A tryptophan on a β-strand, together with a phenylalanine and a helix bearing a glutamate, marks this site on a bacterial DUF2203 family protein. All structures and effects described here are computed predictions, and real binding may differ.

Target sequence: MKRNPGKKRKQQLIQVWSYDQTIKALPYLLEVIRSLRENYLAMQFANHRLNKISQRKERPDRSAFIAKQEAQIDSEAASSKYSQDIAELESMGMFIASPGNGVVAIPFIEENNWLGLSWNFITRIM

Starting nanobody: QVQLVETGGGLVQPGGSLRLSCTASGFTGDIYYMTWYRQAPGKQRELVAVISGYTGKANYTDSVRGRFTISRDNTKNMVYLQMNSLKPEDTAVYYCNVNSGSSWGQGTQVTVSS

Predicted structure:
């Protein structure tokens, strides 16, 4: 999507989580983070396959054409689900640090300081 | 060791604009988010804005929403705060931070006065 230089996006407020909210939501959050990581990796894998096929200097055959078409379909499917996972996490106020490692930051406020806790598959809870 | 340098502060009239910059160095690891804080005399440091290290998604406190814009240069280790429609209540020393770390710069003074 091209960015229109003079048009501002709607600014979002900082969303803050409590410890209790985080613990209650943790099973759901872990599923979305898992999905994010899986779809990101699937997209990267499919794109790698496409690059390898495009770099071949051999005369293309039907097998190469089918493999390219399959990689394109896989890439589009993973990209669509990846975008949905991003939107879901961001709608909850999460900050995505590394989708491939499943790392997001969960925002807290403690003693008037904003604290972001990172979550990967090894959880740190404040 | 993480080092943070804030610049771009100054004296400005109400309704004016300033652009703050933060240079960050000495990081080891991923940047999850970068933040701007401010501290007025006699008050506790307060959060102003935060930007995601990966997606660039930005969030703001209510008092600055619509007036301030946080941004980051992906090719440089810098974060910015564009401050428009400045008010006397925005007078403070402004600080940046990375990943809610314990390292702080000297900050940059912003004074909004007629």
């Amino acid at each position: 999507m091209k960015r229109n230089p003079g048009k501002k996006r709607k600014q979002q407020l900082i969303q803050v989580w409590s410890y209790d909210q985080t613990i209650k939501a943790l099973p759901y959050l872990l599923e979305v983070i898992r999905s994010l990581r899986e779809n990101y990796l699937a997209m990267q894998f499919a794109n790698h396959r496409l690059n390898k096929i495009s770099q071949r200097k051999e005369r293309p055959d039907r097998s190469a054409f089918i493999a390219k078409q399959e990689a394109q379909i896989d890439s589009e499917a993973a990209s669509s689900k990846y975008s949905q996972d991003i939107a879901e996490l961001e709608s909850m106020g999460m900050f995505i640090a590394s989708p491939g490692n499943g790392v997001v930051a969960i925002p807290f406020i403690e003693e008037n300081n904003w604290l972001g806790l990172s979550w990967n598959f090894i959880t740190r809870i404040m | 060791q993480v080092q943070l340098v804030e610049t771009g502060g100054g004296l400005v009239q109400p309704g004016g604009s300033l652009r703050l910059s933060c240079t960050a160095s000495g990081f080891t690891g991923d940047i999850y988010y970068m933040t701007w804080y401010r501290q007025a005399p006699g008050k506790q440091r307060e959060l102003v804005a935060v930007i995601s290290g990966y997606t660039g998604k930005a969030n703001y406190t209510d008092s600055v929403r619509g007036r301030f814009t946080i941004s980051r240069d992906n090719t440089k280790n810098m974060v910015y705060l564009q401050m428009n429609s400045l008010k006397p209540e925005d007078t403070a020393v402004y600080y940046c931070n990375v990943n809610s770390g314990s390292s702080w710069g000297q900050g940059t003074q912003v004074t909004v006065s007629s």

Numbering runs sequentially along each chain, not by an antibody scheme. Every substitution is made in the incumbent, the best nanobody so far.

Binder Ser52, in CDR2, touches target Phe95 and hydrogen-bonds to the Ile96 backbone. What does S52D do?

Prediction: The mutant is strongly disfavored by the calculation, with no reliable placement on the target. The position may need a small, neutral side chain.

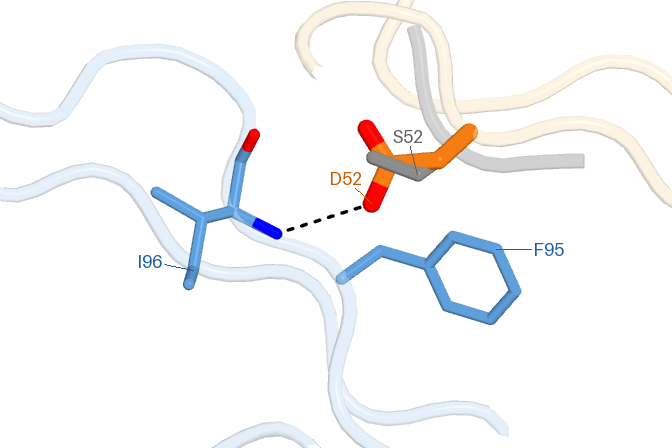
S52D beside target Phe95 and Ile96, with the old side chain gray, the new one orange and target residues blue. Only one of the repeated predictions is pictured each time, with dashes for its possible hydrogen bonds; the text goes by what most predictions agree on, which may be fewer bonds.

How does Y32V/T35F/V50F/Y54M fare? On the target, the old residues respectively touch Ala97, Val103 and Ser118; Trp114; Ile14 and Phe95; and Tyr82, Ile96 and Pro99.

Prediction: It comes out far behind, without a dependable pose. Lost tyrosine packing or crowding by the phenylalanines could be responsible.

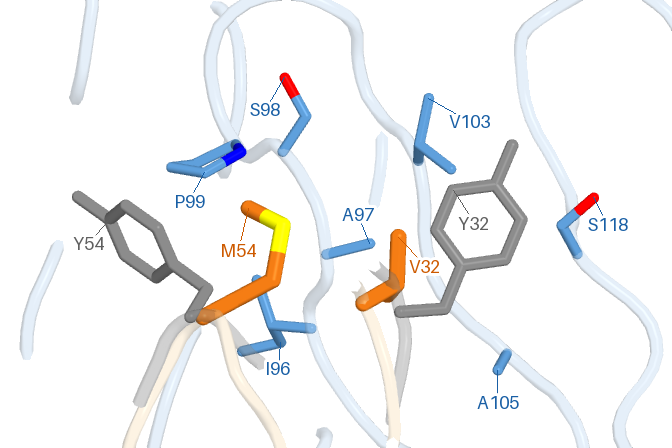
Y32V/Y54M overlaid on the earlier pose, near target Ile96, Ala97 and Pro99.

What about D30Y/I31R/Y33K/Y54H? Binder Asp30 grazes target Ser98 and binder Ile31 has no lasting partner, while the tyrosines meet target Ala105, Trp114 and Gly116, and Tyr82, Ile96 and Pro99, respectively.

Prediction: Much weaker binding is expected, and no clear complex emerges. Lysine's charge may suit the nonpolar patch poorly, though its effect is not isolated.

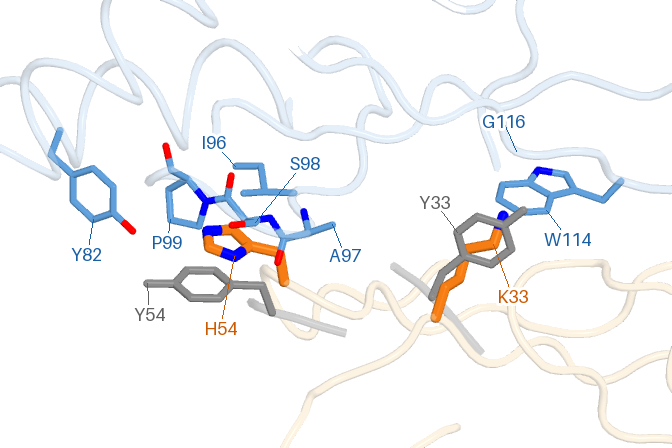
Y33K/Y54H overlaid on the earlier pose, near target Tyr82, Ile96 and Trp114.

Binder Asn59, in CDR2, lies against target Gln12, Leu13, Ile14 and Phe95, hydrogen-bonding to the Leu13 backbone. What follows from N59T?

Prediction: This mutant is predicted to bind more tightly and becomes the incumbent. Threonine keeps target Gln12 through Ile14 but gives up Phe95 and the hydrogen bond, while binder Tyr32 leaves target Val103. These losses do not explain the gain; threonine's preference for strands might.

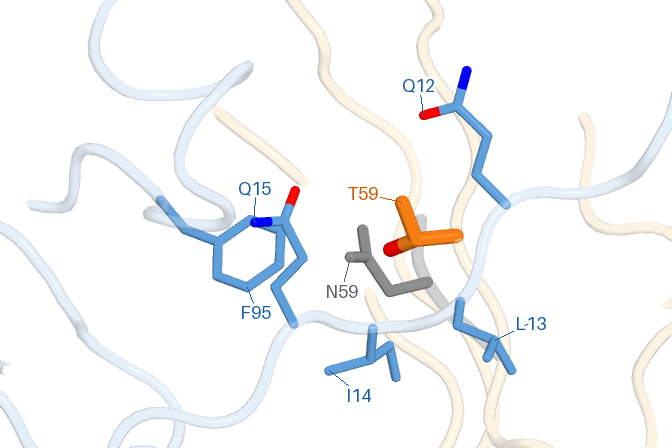
N59T beside target Gln12, Leu13, Ile14 and Phe95.

Binder Ser52 now hydrogen-bonds to target Glu90. How does S52N compare?

Prediction: The calculation heavily disfavors it and cannot place it reliably. Asparagine is neutral yet fares like aspartate, suggesting that size or hydrogen-bond geometry matters beyond charge.

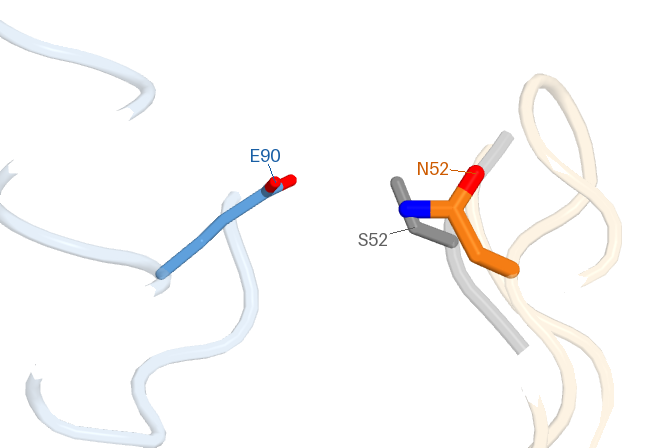
S52N beside target Glu90.

Binder Tyr33, in CDR1, now rests on target Phe95 and Ile96. What happens when Y33F removes its hydroxyl?

Prediction: The substitution is expected to enhance affinity and is kept. The ring retains both partners and adds target Trp114, although binder Tyr32 and Tyr54 lose target Ala97 and Ile96, respectively. A wholly nonpolar ring probably suits this hydrophobic patch.

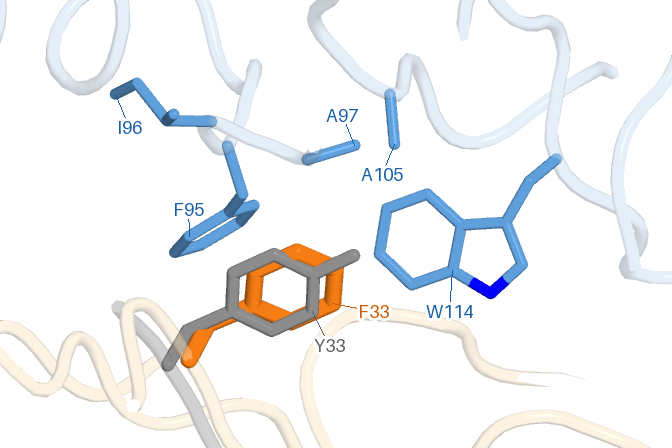
Y33F among target Phe95, Ile96 and Trp114.

What does Y32D/K57N/T59N/S100G do? The first three old residues meet target Ile96 and Pro99, the Glu90 backbone, and Gln12 through Ile14; binder Ser100, in CDR3, brushes target Trp114, Ile125 and Met126.

Prediction: A far weaker binder is expected, its pose uncertain. Placing a charge by nonpolar residues and undoing N59T may both contribute.

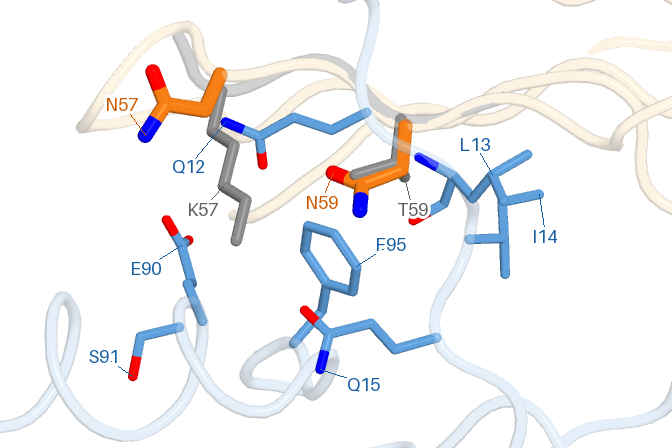
K57N/T59N overlaid on the earlier pose, near target Leu13, Ile14 and Glu90.

And T28S/S52A/T59N/S100G? Binder Thr28 makes no regular contact, whereas the others respectively bond to target Glu90, lie along Gln12 through Ile14, and skim Trp114.

Prediction: This combination falls far behind in the prediction, with no trustworthy arrangement. Alanine cannot replace serine's hydrogen bond, one plausible cause among several.

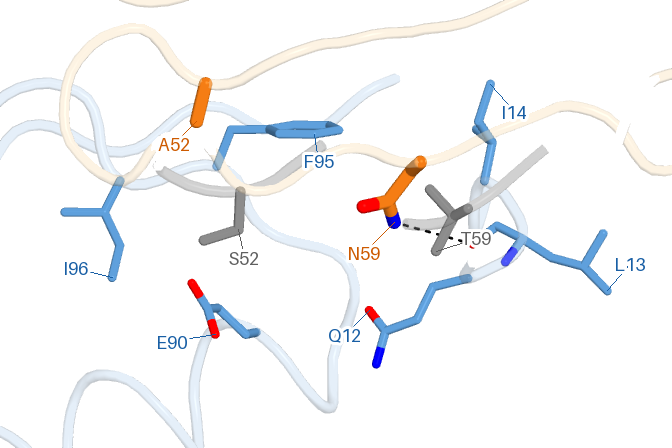
S52A/T59N near target Leu13, Ile14, Glu90 and Phe95.

Binder Lys57, in CDR2, hydrogen-bonds to the backbone of target Glu90. What does K57N do alone?

Prediction: Expected affinity is about the same, so the incumbent stays. Asparagine only grazes target Glu90, and binder Tyr32 regains target Ala97. The lysine's bond appears dispensable.

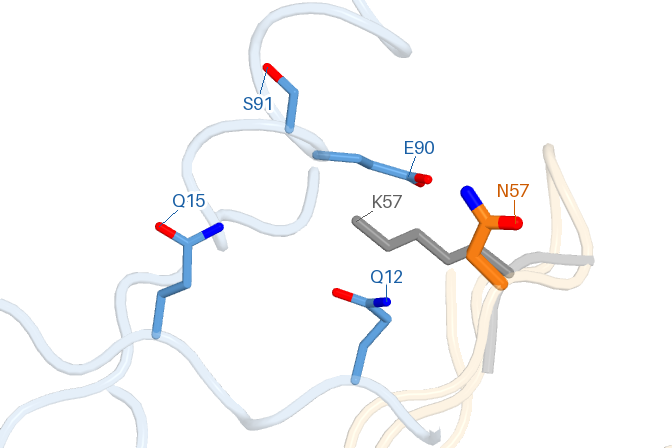
K57N near target Gln12, Gln15, Glu90 and Ser91.

How does S52A/Y54L/T55Q/A58K fare? Binder Ser52 and Thr55 hydrogen-bond to target Glu90, the tyrosine bonds to target Ser83 and leans on Ile86, and the alanine just reaches target Gln12.

Prediction: It is predicted to bind much more weakly, with no settled placement. Disturbing several hydrogen bonds to the helix may unseat CDR2.

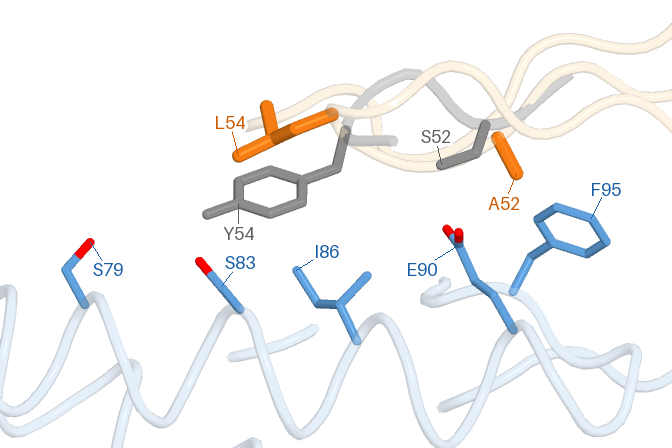
S52A/Y54L overlaid on the earlier pose, near target Ser83, Ile86 and Glu90.

What of Y32L/S52T/Y54F/S100N? The outgoing residues meet target Ile96 and Pro99; Glu90; Ser83 and Ile86; and, lightly, Trp114.

Prediction: Affinity is expected to drop sharply, and the complex is poorly defined. Threonine's extra methyl or the missing hydroxyl at binder position 54 could matter, but neither is tested alone.

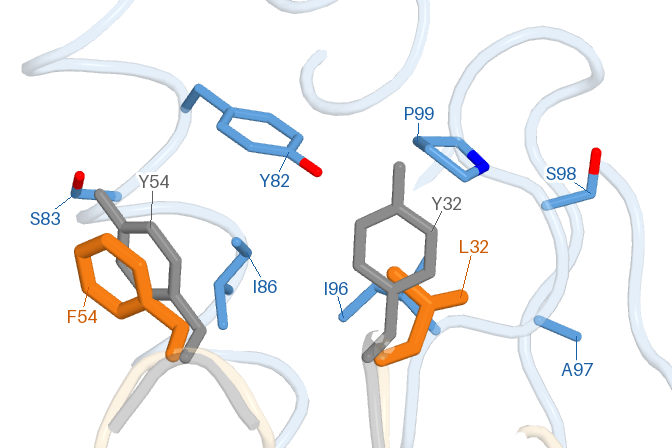
Y32L/Y54F overlaid on the earlier pose, near target Ser83, Ile86, Ile96 and Pro99.

Binder Ala58, in CDR2, scarcely contacts target Gln12. What does A58F bring?

Prediction: It is strongly disfavored by the calculation and yields no credible pose. The old contact does not explain this; perhaps the ring crowds the target's nearby loop.

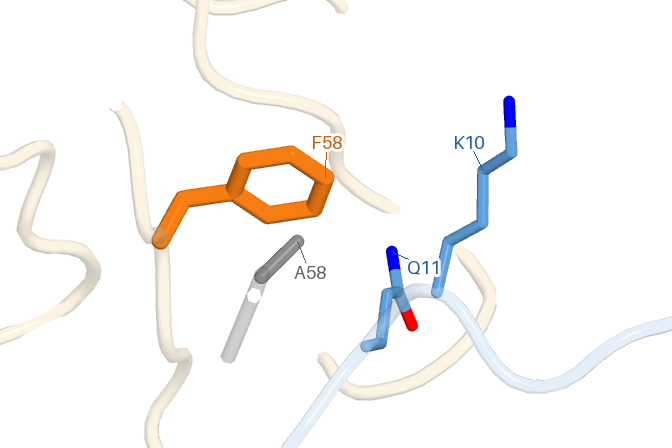
A58F beside target Lys10 and Gln11.

Binder Phe33 sits against target Phe95, Ile96 and Trp114. What is the effect of F33G?

Prediction: The mutant is expected to be a much weaker binder and cannot be positioned with confidence. Glycine removes the ring and adds flexibility, probably emptying a central hydrophobic contact.

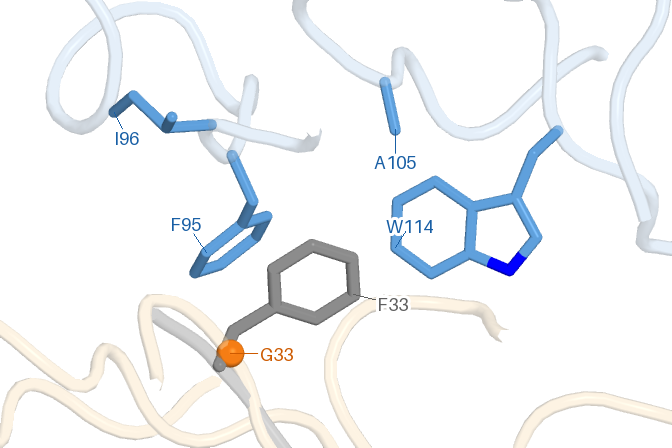
F33G overlaid on the earlier pose, near target Phe95, Ile96 and Trp114.

How does Y32S/V50Q/Y54T/K57G compare? These positions contact target Ile96 and Pro99; Phe95 and Trp114; Ser83 and Ile86; and the Glu90 backbone.

Prediction: It comes out far behind, its placement unresolved. Smaller or more polar residues likely strip away too much nonpolar contact.

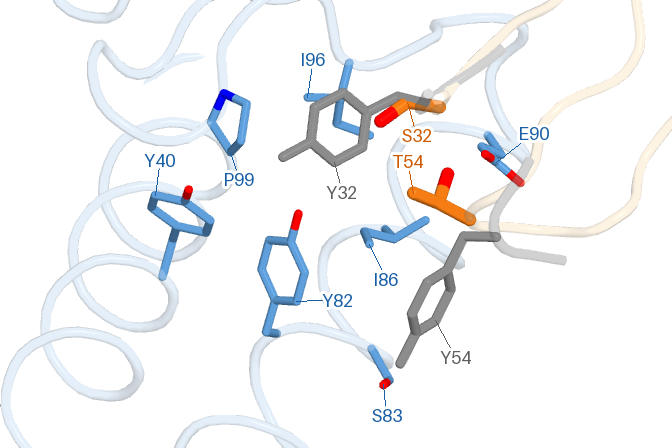
Y32S/Y54T overlaid on the earlier pose, near target Ser83, Ile86, Ile96 and Pro99.

What does D30E/Y32M/N99P/S100G do? In the binder's CDR1, Asp30 has no regular partner and Tyr32 rests on target Ile96 and Pro99. In its CDR3, Asn99 brushes target Ala97, and the serine skims target Trp114, Ile125 and Met126.

Prediction: Favored by the calculation, this mutant becomes the incumbent. Methionine keeps the tyrosine's partners, and the new proline nestles against target Ala97 and Trp119, while binder Glu30 and Gly100 make no lasting contact. Binder Phe33 gains target Trp119, and binder Thr55 adds packing against target Glu90. Broader hydrophobic contact may explain the gain, though no single substitution can be credited.

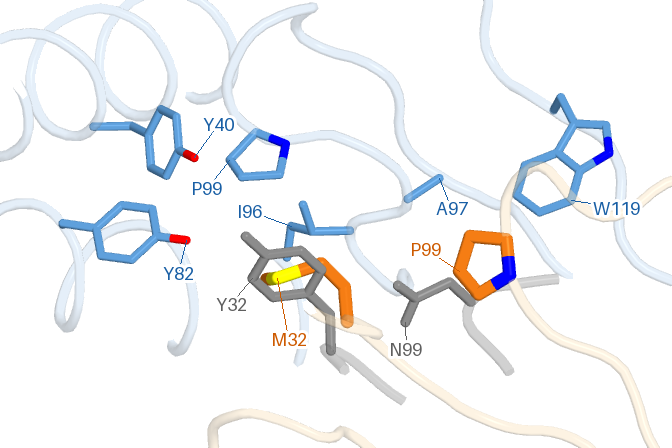
Y32M/N99P among target Ile96, Ala97, Pro99 and Trp119.

Binder Thr55, in CDR2, both touches and hydrogen-bonds to target Glu90. What changes with T55S?

Prediction: The two designs come out about level, and threonine stays. Serine keeps the bond without the packing, suggesting that the methyl group contributes little.

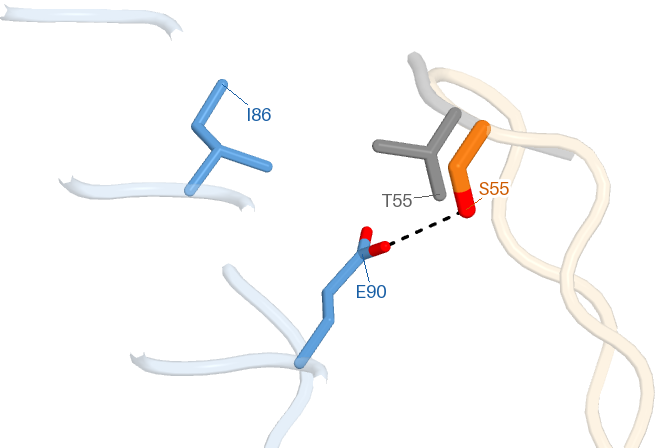
T55S beside target Ile86 and Glu90.

How does S52A/G53S/K57S/P99N fare? Binder Ser52 and Lys57 hydrogen-bond to target Glu90, the glycine has no consistent partner, and the proline meets target Ala97 and Trp119.

Prediction: These substitutions are expected to reduce affinity greatly. The nanobody shifts, its Ala52 touching target Phe95 and its Ser57 bonding to target Glu90, while its Ser53 and Asn99 find no steady partners. Binder Met32 loses target Pro99, and binder Phe33 loses target Ala97 and Leu117. New contacts with target Trp114 and Ile14 apparently cannot compensate.

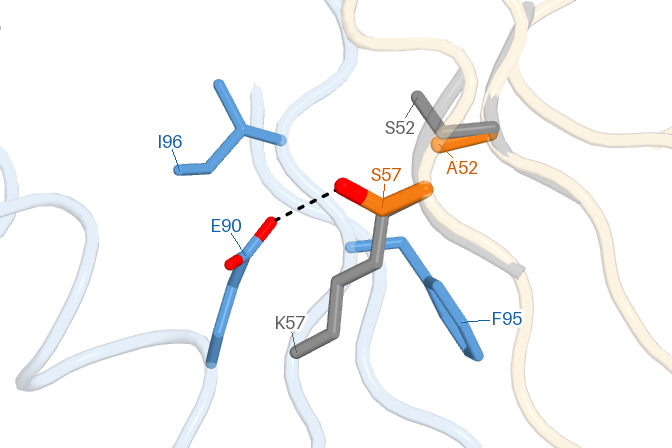
S52A/K57S near target Glu90, Phe95 and Ile96, with the old binder overlaid on the new pose.

The best design carries D30E/Y32M/Y33F/N59T/N99P/S100G. It is predicted to bind far more tightly than the starting nanobody, through a confidently modelled interface.

Final sequence: QVQLVETGGGLVQPGGSLRLSCTASGFTGEIMFMTWYRQAPGKQRELVAVISGYTGKATYTDSVRGRFTISRDNTKNMVYLQMNSLKPEDTAVYYCNVPGGSSWGQGTQVTVSS

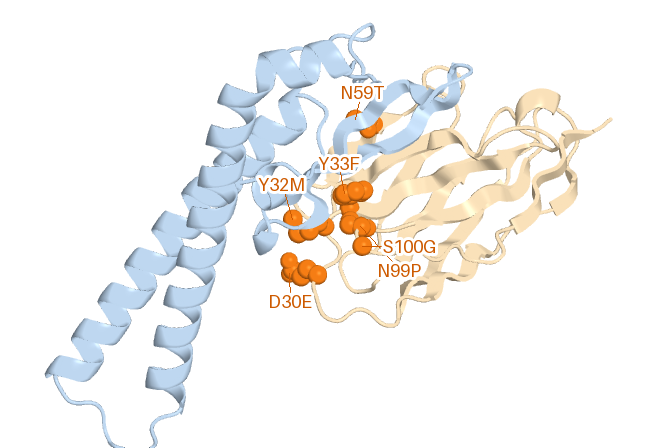
The final complex, with the target pale blue, the binder pale orange and side chains that differ from the start as orange spheres.

The predictions favor a binder that covers the target's hydrophobic strands with nonpolar side chains. Phenylalanine at binder position 33 is central, meeting target Phe95, Ile96, Ala97, Ala105, Leu117 and Trp119. Binder Met32 and Pro99 extend that cover, although they are supported only as part of a group.

Against the target's helix, the favored chemistry is small hydroxyl donors for Glu90: serine at binder position 52, and threonine or serine at 55. Binder Tyr54 lies on target Tyr82, Ser83 and Ile86 but is never changed alone, while binder position 57 tolerates asparagine.

Along the target's Gln11 to Ile14 loop, the predictions prefer binder Thr59, beside the backbone hydrogen bonds of binder Tyr60. Elsewhere in the framework, Leu47 pairs with the backbone of target Leu115, and binder Lys43, Gln44 and Glu46 lie against target Trp114.

The clearest things to avoid, by these calculations, are aspartate or asparagine at binder position 52, a bulky ring at 58, and loss of the ring at 33.